Client: The site on this TonB family protein from Azospirillum combines a long strand, whose backbone needs hydrogen-bond partners, with helices that mix greasy and charged side chains. How can a minibinder satisfy both?

Target: MAGNRDGVAAAGSAAGTAMGSGMNGSAVADAGAGVGSGGADAMRVYLEEVRRRLQARLAVPAEARRLRLGGTVLVRFTVQGDGSVPGESMAVLSGPGVAVLERAALETVARTAPFPPPPKPATVEVPVLFAVSVR

Starting binder: QSREIEVRPFTGLIAIYEDEDGNPTIMVVPPGPDDEMTPEEAEEFAREFMRLVRERRRERRRQ

Structure prediction before any mutation:
């Protein structure tokens, strides 16, 4: 039987702590400690949710589908501490020169905002790939 | 005989913020497993995404 599984859980504490608290480097001596790991983890979880919400609302405009228009649109916006996105913060930073795609990306951000309050305000750049493929 | 052409949208994120110590930080969030990209779509996204990240890094150096 698989009776000795306890040792697997303890492997993450090799950085100076023999007890089971080693998954968090802040409990270990500060050399090489993961500065901001707690804050970075919250921010990562938050941004993954923002991406998921945007992805769920992405749609290919009918014109782009008919004409097989593709490319990458880079949209920038700011998420404020209350989760709001000021309209003036939204911009297309780069794109394939295809207005319908650029407009679609901006509209997706506008429809998806406001977001939940972030752990920290951030400037967010969203590459939206409209991938054209042959099946 | 005929081939079907599809257009599918995918997104990632590049976030810029100050960490707890006030240091500028860039966080990169790729598409998730639920997006179910084909290998070709994943390759194209990765190529475009890296290009944008490199452009971002060059712009910061120019200040």
């Amino acid at each position: 039987m698989a009776g000795n599984r306890d040792g697997v859980a303890a492997a993450g504490s090799a950085a100076g702590t023999a007890m089971g608290s080693g998954m968090n480097g802040s409990a270990v001596a500060d050399a090489g400690a993961g500065v901001g790991s707690g804050g970075a983890d919250a921010m990562r979880v938050y941004l993954e949710e923002v991406r998921r919400r945007l992805q769920a609302r992405l749609a290919v405009p009918a014109e782009a589908r008919r004409l097989r228009l593709g490319g990458t649109v880079l949209v920038r916006f700011t998420v404020q501490g209350d989760g709001s996105v000021p309209g003036e913060s939204m911009a297309v930073l780069s794109g394939p020169g295809v207005a319908v795609l650029e407009r679609a990306a901006l509209e997706t951000v506008a429809r998806t905002a406001p977001f939940p309050p972030p752990p920290k305000p951030a400037t967010v750049e969203v590459p939206v790939l409209f991938a054209v493929s042959v099946r | 005989q005929s081939r079907e052409i599809e257009v599918r949208p995918f997104t990632g994120l590049i976030a810029i913020y100050e960490d707890e110590d006030g240091n500028p930080t860039i966080m990169v969030v790729p598409p998730g497993p639920d997006d179910e990209m084909t290998p070709e779509e994943a390759e194209e996204f990765a190529r475009e995404f890296m290009r944008l990240v490199r452009e971002r890094r060059r712009e910061r150096r120019r200040q």

Consultant: The structures and binding changes here all come from computation, and none is measured. The starting binder pairs its first two strands with the target's strand from T123 to R135, while its third strand and helix lie on either side. Each mutant is compared with the running best.

Client: What does M27E do in the binder's third strand?

Consultant: It is predicted to improve binding and is carried forward. Methionine lies against target A40, M43, R44 and L47, while glutamate keeps only L47. A negative charge may suit the neighborhood of target R44, but no salt bridge appears, so the contacts leave the gain unexplained.

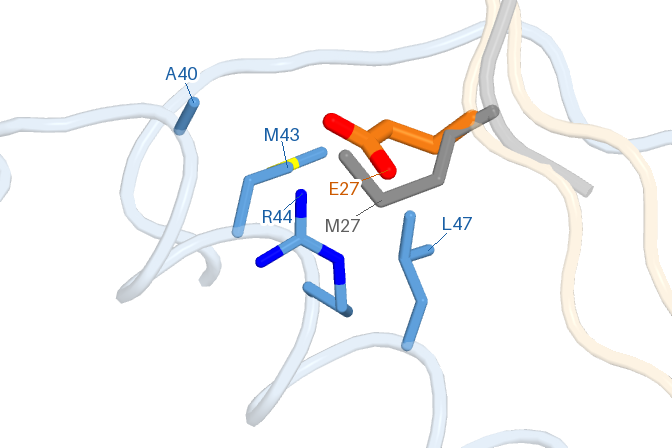
M27E beside target A40, M43, R44 and L47, with the old side chain gray, the new one orange and target residues blue. The close-ups each come from a single predicted structure, whose polar contacts are dashed; the text counts only contacts that most of the models share.

Client: What about P9I in the first strand, E20V and P30S in loops, and F45L in the helix?

Consultant: That mutant ranks far lower. Isoleucine keeps proline's contacts and adds target A59, and position 20 stays peripheral. However, S30 loses the backbone hydrogen bond to target R51, L45 moves from target L129 to P127, and binder E6 loses its salt bridge with target R135. No single substitution can be blamed.

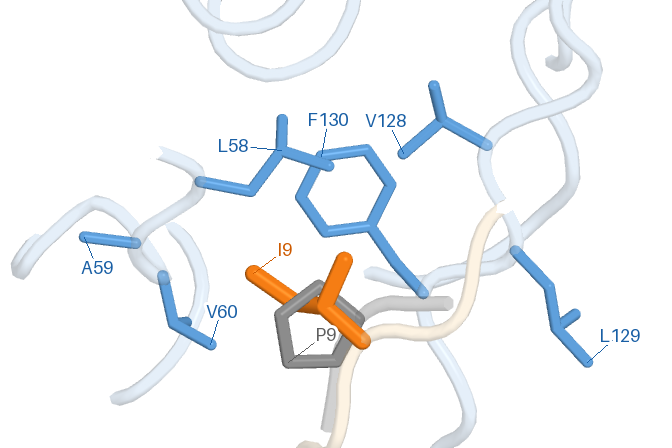
P9I with target L58, A59, V60 and F130.

Client: And T11L, in the first strand?

Consultant: Predicted affinity increases, making this the running best. Threonine's side chain hydrogen-bonds to target Q55 and touches L58, V126 and V128. Leucine gives up that bond but keeps the backbone bonds to target R51 and Q55, and adds nonpolar contact with R51, L54 and Q55. Filling this greasy groove probably outweighs both the lost bond and another between binder P30 and target R51.

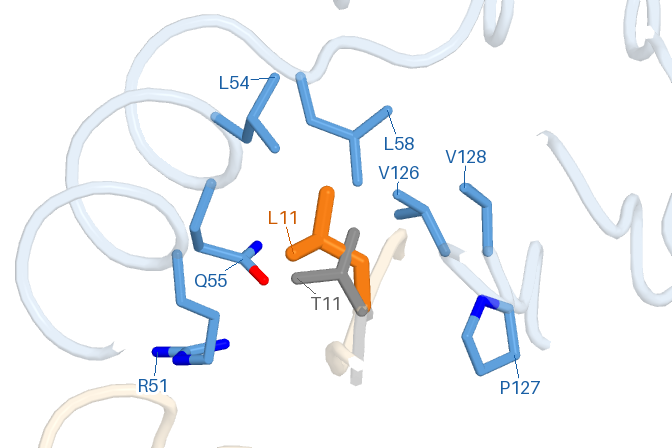
T11L among target R51, L54, Q55, L58, V126 and V128.

Client: How does I14V fare in the second strand?

Consultant: It is predicted to bind worse. Both residues pair with target E125 through the backbone, so the contacts do not explain the drop. The extra carbon of isoleucine may help support the binder's own fold.

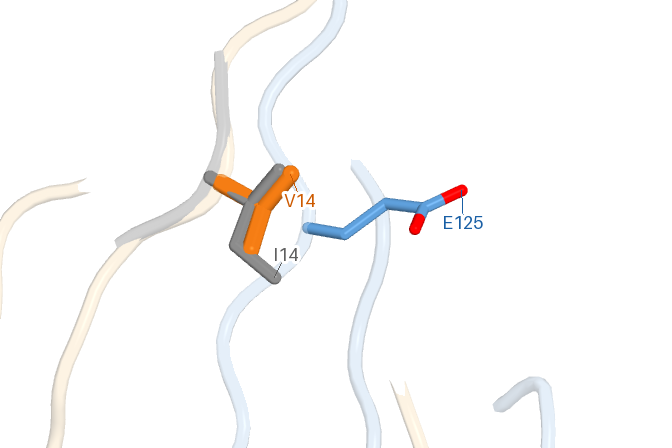
I14V opposite target E125.

Client: And A15S, next door?

Consultant: It is predicted to impair binding. Serine keeps alanine's contact with target L47 and adds a hydrogen bond to the backbone of target T123, while binder Y17 loses touch with target K120. The new bond may not repay the cost of taking a hydroxyl out of water and placing it beside a leucine.

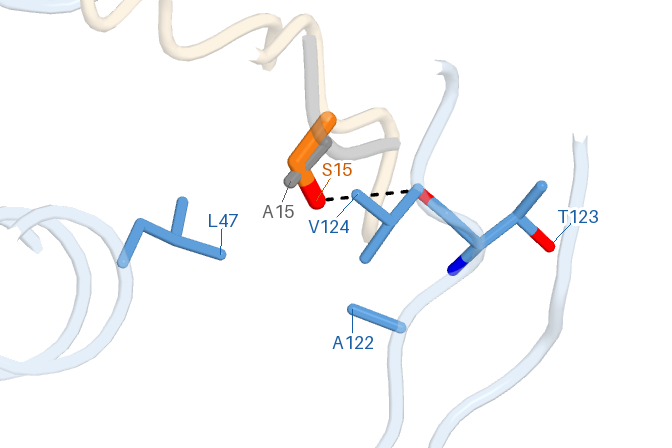
A15S near target L47, A122, T123 and V124.

Client: Suppose we combine I5A in the first strand, E20A in a loop, and E48M and R56F in the helix?

Consultant: The combination ranks lower. A5 still touches target R68, position 20 remains marginal, and M48 gains contact with target T72, P127 and V128. But F56 has no lasting contact, whereas arginine forms a salt bridge with target E125. That loss is a plausible cause, though it is not isolated.

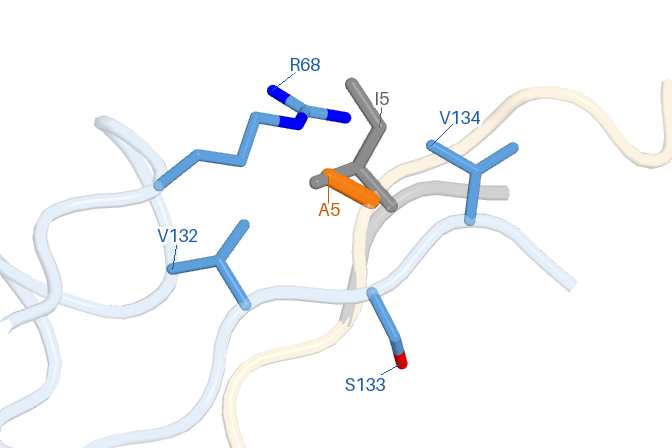
I5A with target R68, V132, S133 and V134.

Client: What follows from the loop substitutions R3D and D34E, with E41R and F45W in the helix?

Consultant: Predicted affinity decreases sharply. E34 gains a salt bridge with target R51, W45 keeps phenylalanine's contact with target L129, and position 41 stays at the fringe. Meanwhile, D3 largely withdraws from target V134, and binder L11 and G12 lose backbone bonds to target R51 and P127, respectively. Disturbed pairing at the center may cost more than the salt bridge earns.

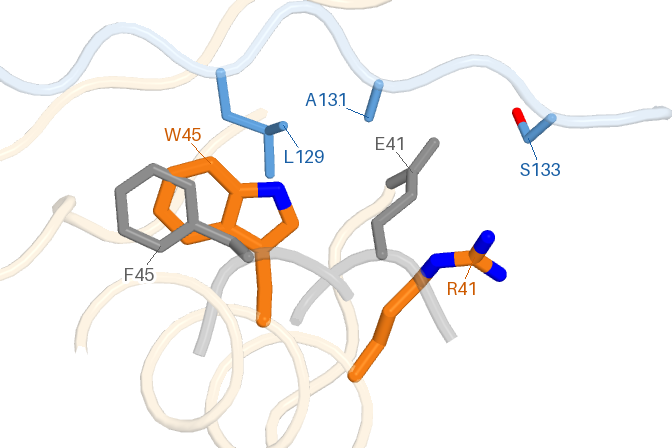
E41R and F45W near target L129, A131 and S133, with the old binder overlaid on the new pose.

Client: What does P9A do alone?

Consultant: It ranks about the same, so proline stays. Alanine retains the backbone bond to target Q55 and the contacts with L58 and F130, but loses V60. Binder V7 and F10 also shed contacts. A small nonpolar side chain seems sufficient here.

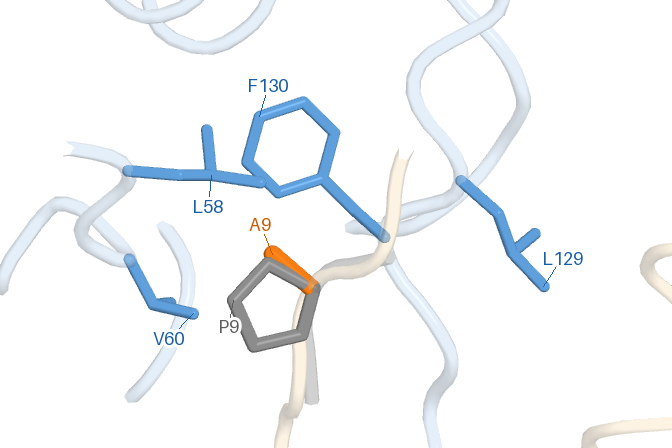
P9A beside target L58, V60, L129 and F130.

Client: How about E4R, I16L, E18R and V28P, spread over the three strands?

Consultant: This mutant is predicted to bind better and becomes the running best. R4 keeps the backbone pairing with target R135. L16 keeps the pairing with target T123 and adds side-chain contact with T123 and E125, while binder P9 now reaches target A59. Position 18 still only grazes target K120, and position 28 makes no lasting contact. The credit belongs to the group.

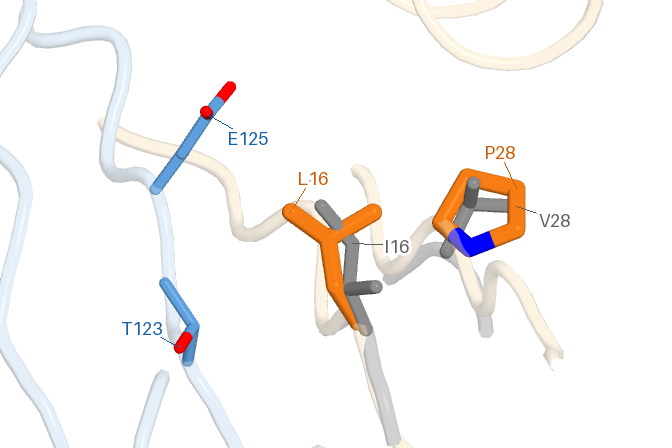
I16L and V28P, shown with target T123 and E125.

Client: And E44D, in the helix?

Consultant: Predicted affinity is essentially unchanged, and glutamate stays. It rests against target L129, which the shorter aspartate hardly reaches, so that contact appears to contribute little.

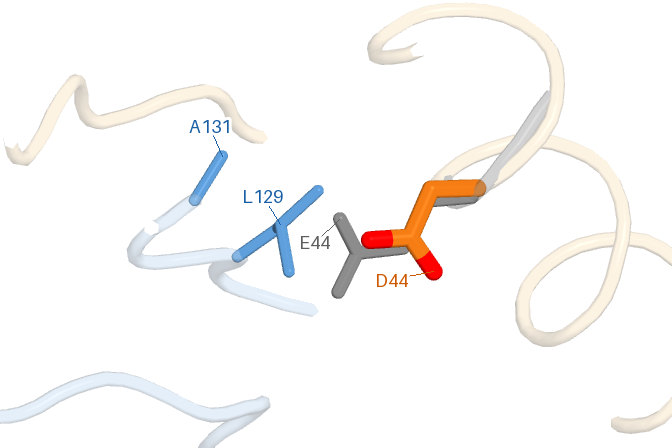
E44D near target L129 and A131.

Client: What happens with P31M, in the loop after the third strand?

Consultant: It ranks lower. Either residue only brushes target R51. Elsewhere, binder E41 gains a hydrogen bond to target S133, and binder P9 loses target A59. These changes offer no clear explanation, though proline's rigidity may help shape the loop.

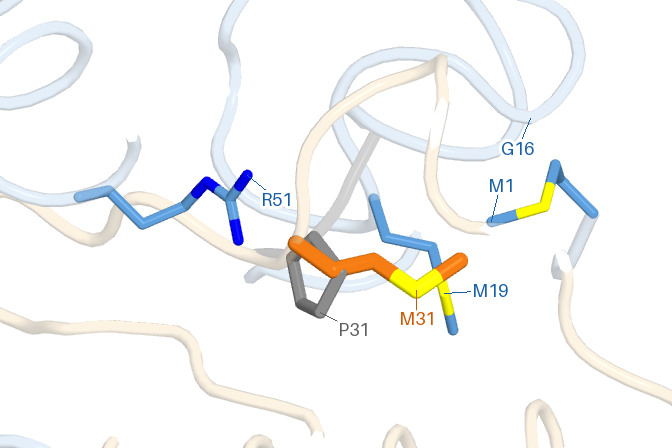
P31M with target M1, G16, M19 and R51, the old binder overlaid on the new pose.

Client: What if we return to the second strand with L16E?

Consultant: The ranking holds about level, and leucine is retained. Glutamate loses the side-chain contacts with target T123 and E125 but preserves the backbone pairing with T123. The backbone seems to matter most here, which cautions against crediting leucine's contacts for the earlier group's gain.

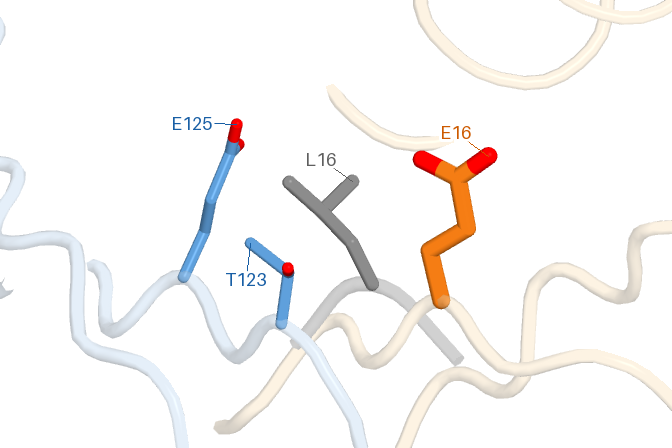
L16E opposite target T123 and E125.

Client: And P9A on the present running best?

Consultant: Again, predicted binding hardly changes, and proline remains. Alanine lets go of target A59 and V60, and binder F10 loses target A131. The contacts with target Q55, L58 and F130 persist and are apparently enough.

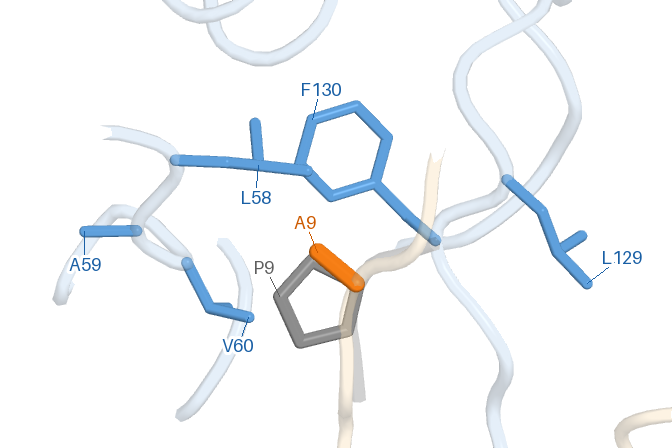
P9A with target L58, A59, V60, L129 and F130.

Client: What about R4K and L13E in the strands, with E44L and F45W in the helix?

Consultant: The mutant is predicted to bind far worse. Binder L13 nestles among target L47, V50, R51, V124 and V126, whereas glutamate leaves that pocket and the binder settles in a different position. K4 keeps its backbone pairing, L44 moves from target L129 to A131, and W45 touches both P127 and L129. Binder P9 and I14 lose backbone bonds, and E6 loses its salt bridge. The cost of burying a charge makes L13E the likeliest cause, although it is not tested alone.

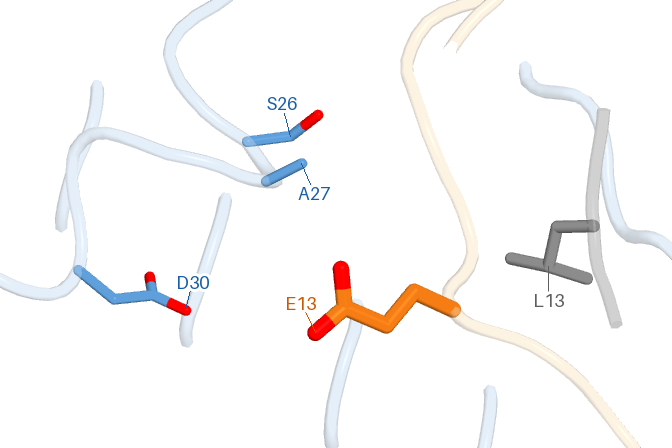
L13E with target S26, A27 and D30, the old binder overlaid on the new pose.

Client: How does the loop substitution E20N do?

Consultant: It ranks much the same and is not carried forward. Glutamate skims target G39, A40 and K120, while asparagine hydrogen-bonds to K120. A bond at this edge probably just replaces one with water.

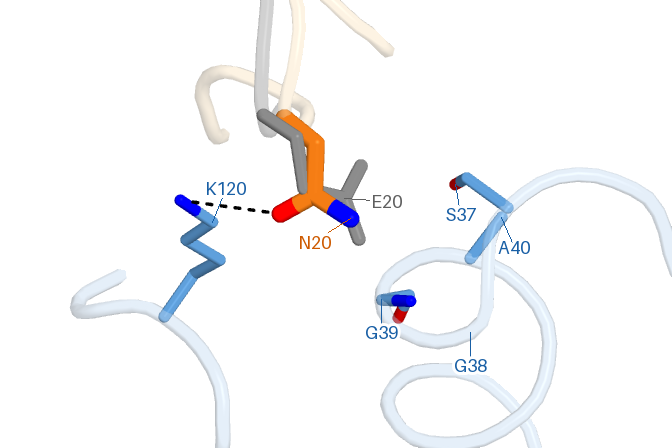
E20N near target G39, A40 and K120.

Client: And E6Q, G12A, L13E and Y17L, along the first two strands and their connecting loop?

Consultant: They are predicted to impair binding severely, and the complex is too uncertain for new contacts to be read. In the running best, binder E6 forms a salt bridge with target R135, G12 pairs with target P127, L13 fills its pocket, and Y17 lies against target M43, K120 and A122. Any of these could matter, though a charge at position 13 is again suspect.

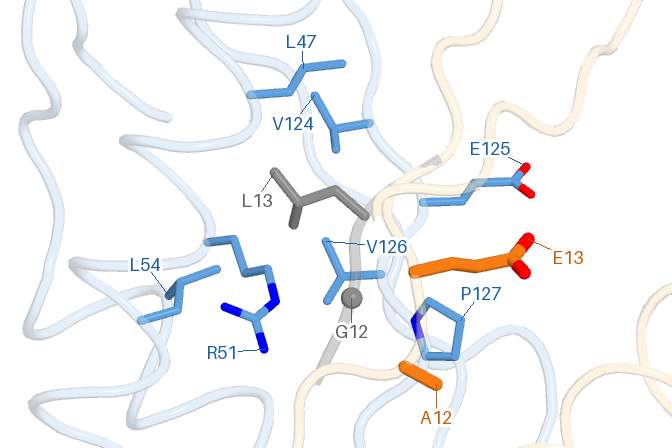
L13E and G12A with target L47, R51, L54, V124, V126 and P127.

Client: Which design comes out on top, and what does this target want?

Consultant: The best carries E4R, T11L, I16L, E18R, M27E and V28P. It ranks far higher than the start, and its interface is predicted with confidence.

Final binder: QSRRIEVRPFLGLIALYRDEDGNPTIEPVPPGPDDEMTPEEAEEFAREFMRLVRERRRERRRQ

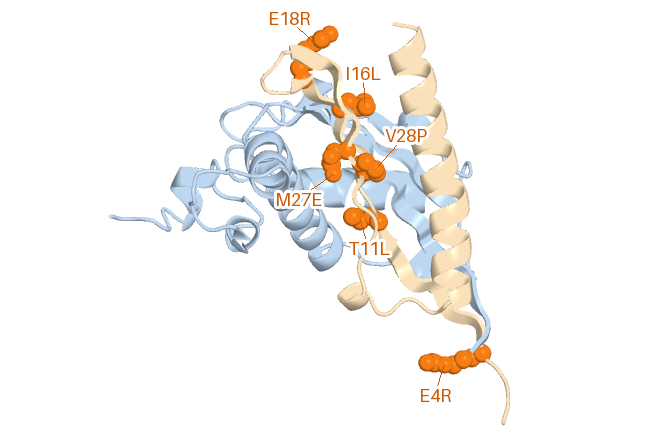
The final complex, with the target pale blue, the binder pale orange and the side chains that differ from the start as orange spheres.

Consultant: The predictions favor continuous backbone pairing along the target's strand from T123 to R135, with nonpolar side chains tucked between that strand and the neighboring helix. On the binder, that means leucine at 11 and, judging from combined mutants, at 13. They also prefer isoleucine to valine at 14, alanine to serine at 15, glutamate to methionine at 27, and proline to methionine at 31.

The best design keeps salt bridges from binder E6, D35 and R56 to target R135, R51 and E125, respectively, and holds binder F45, F49 and L52 against the target's sheet, though none is tested singly. Binder positions 9, 16, 20 and 44 tolerate the single substitutions tried. The predictions argue against placing a charge in the pocket around binder position 13, or adding polar contacts at the expense of nonpolar packing and strand pairing.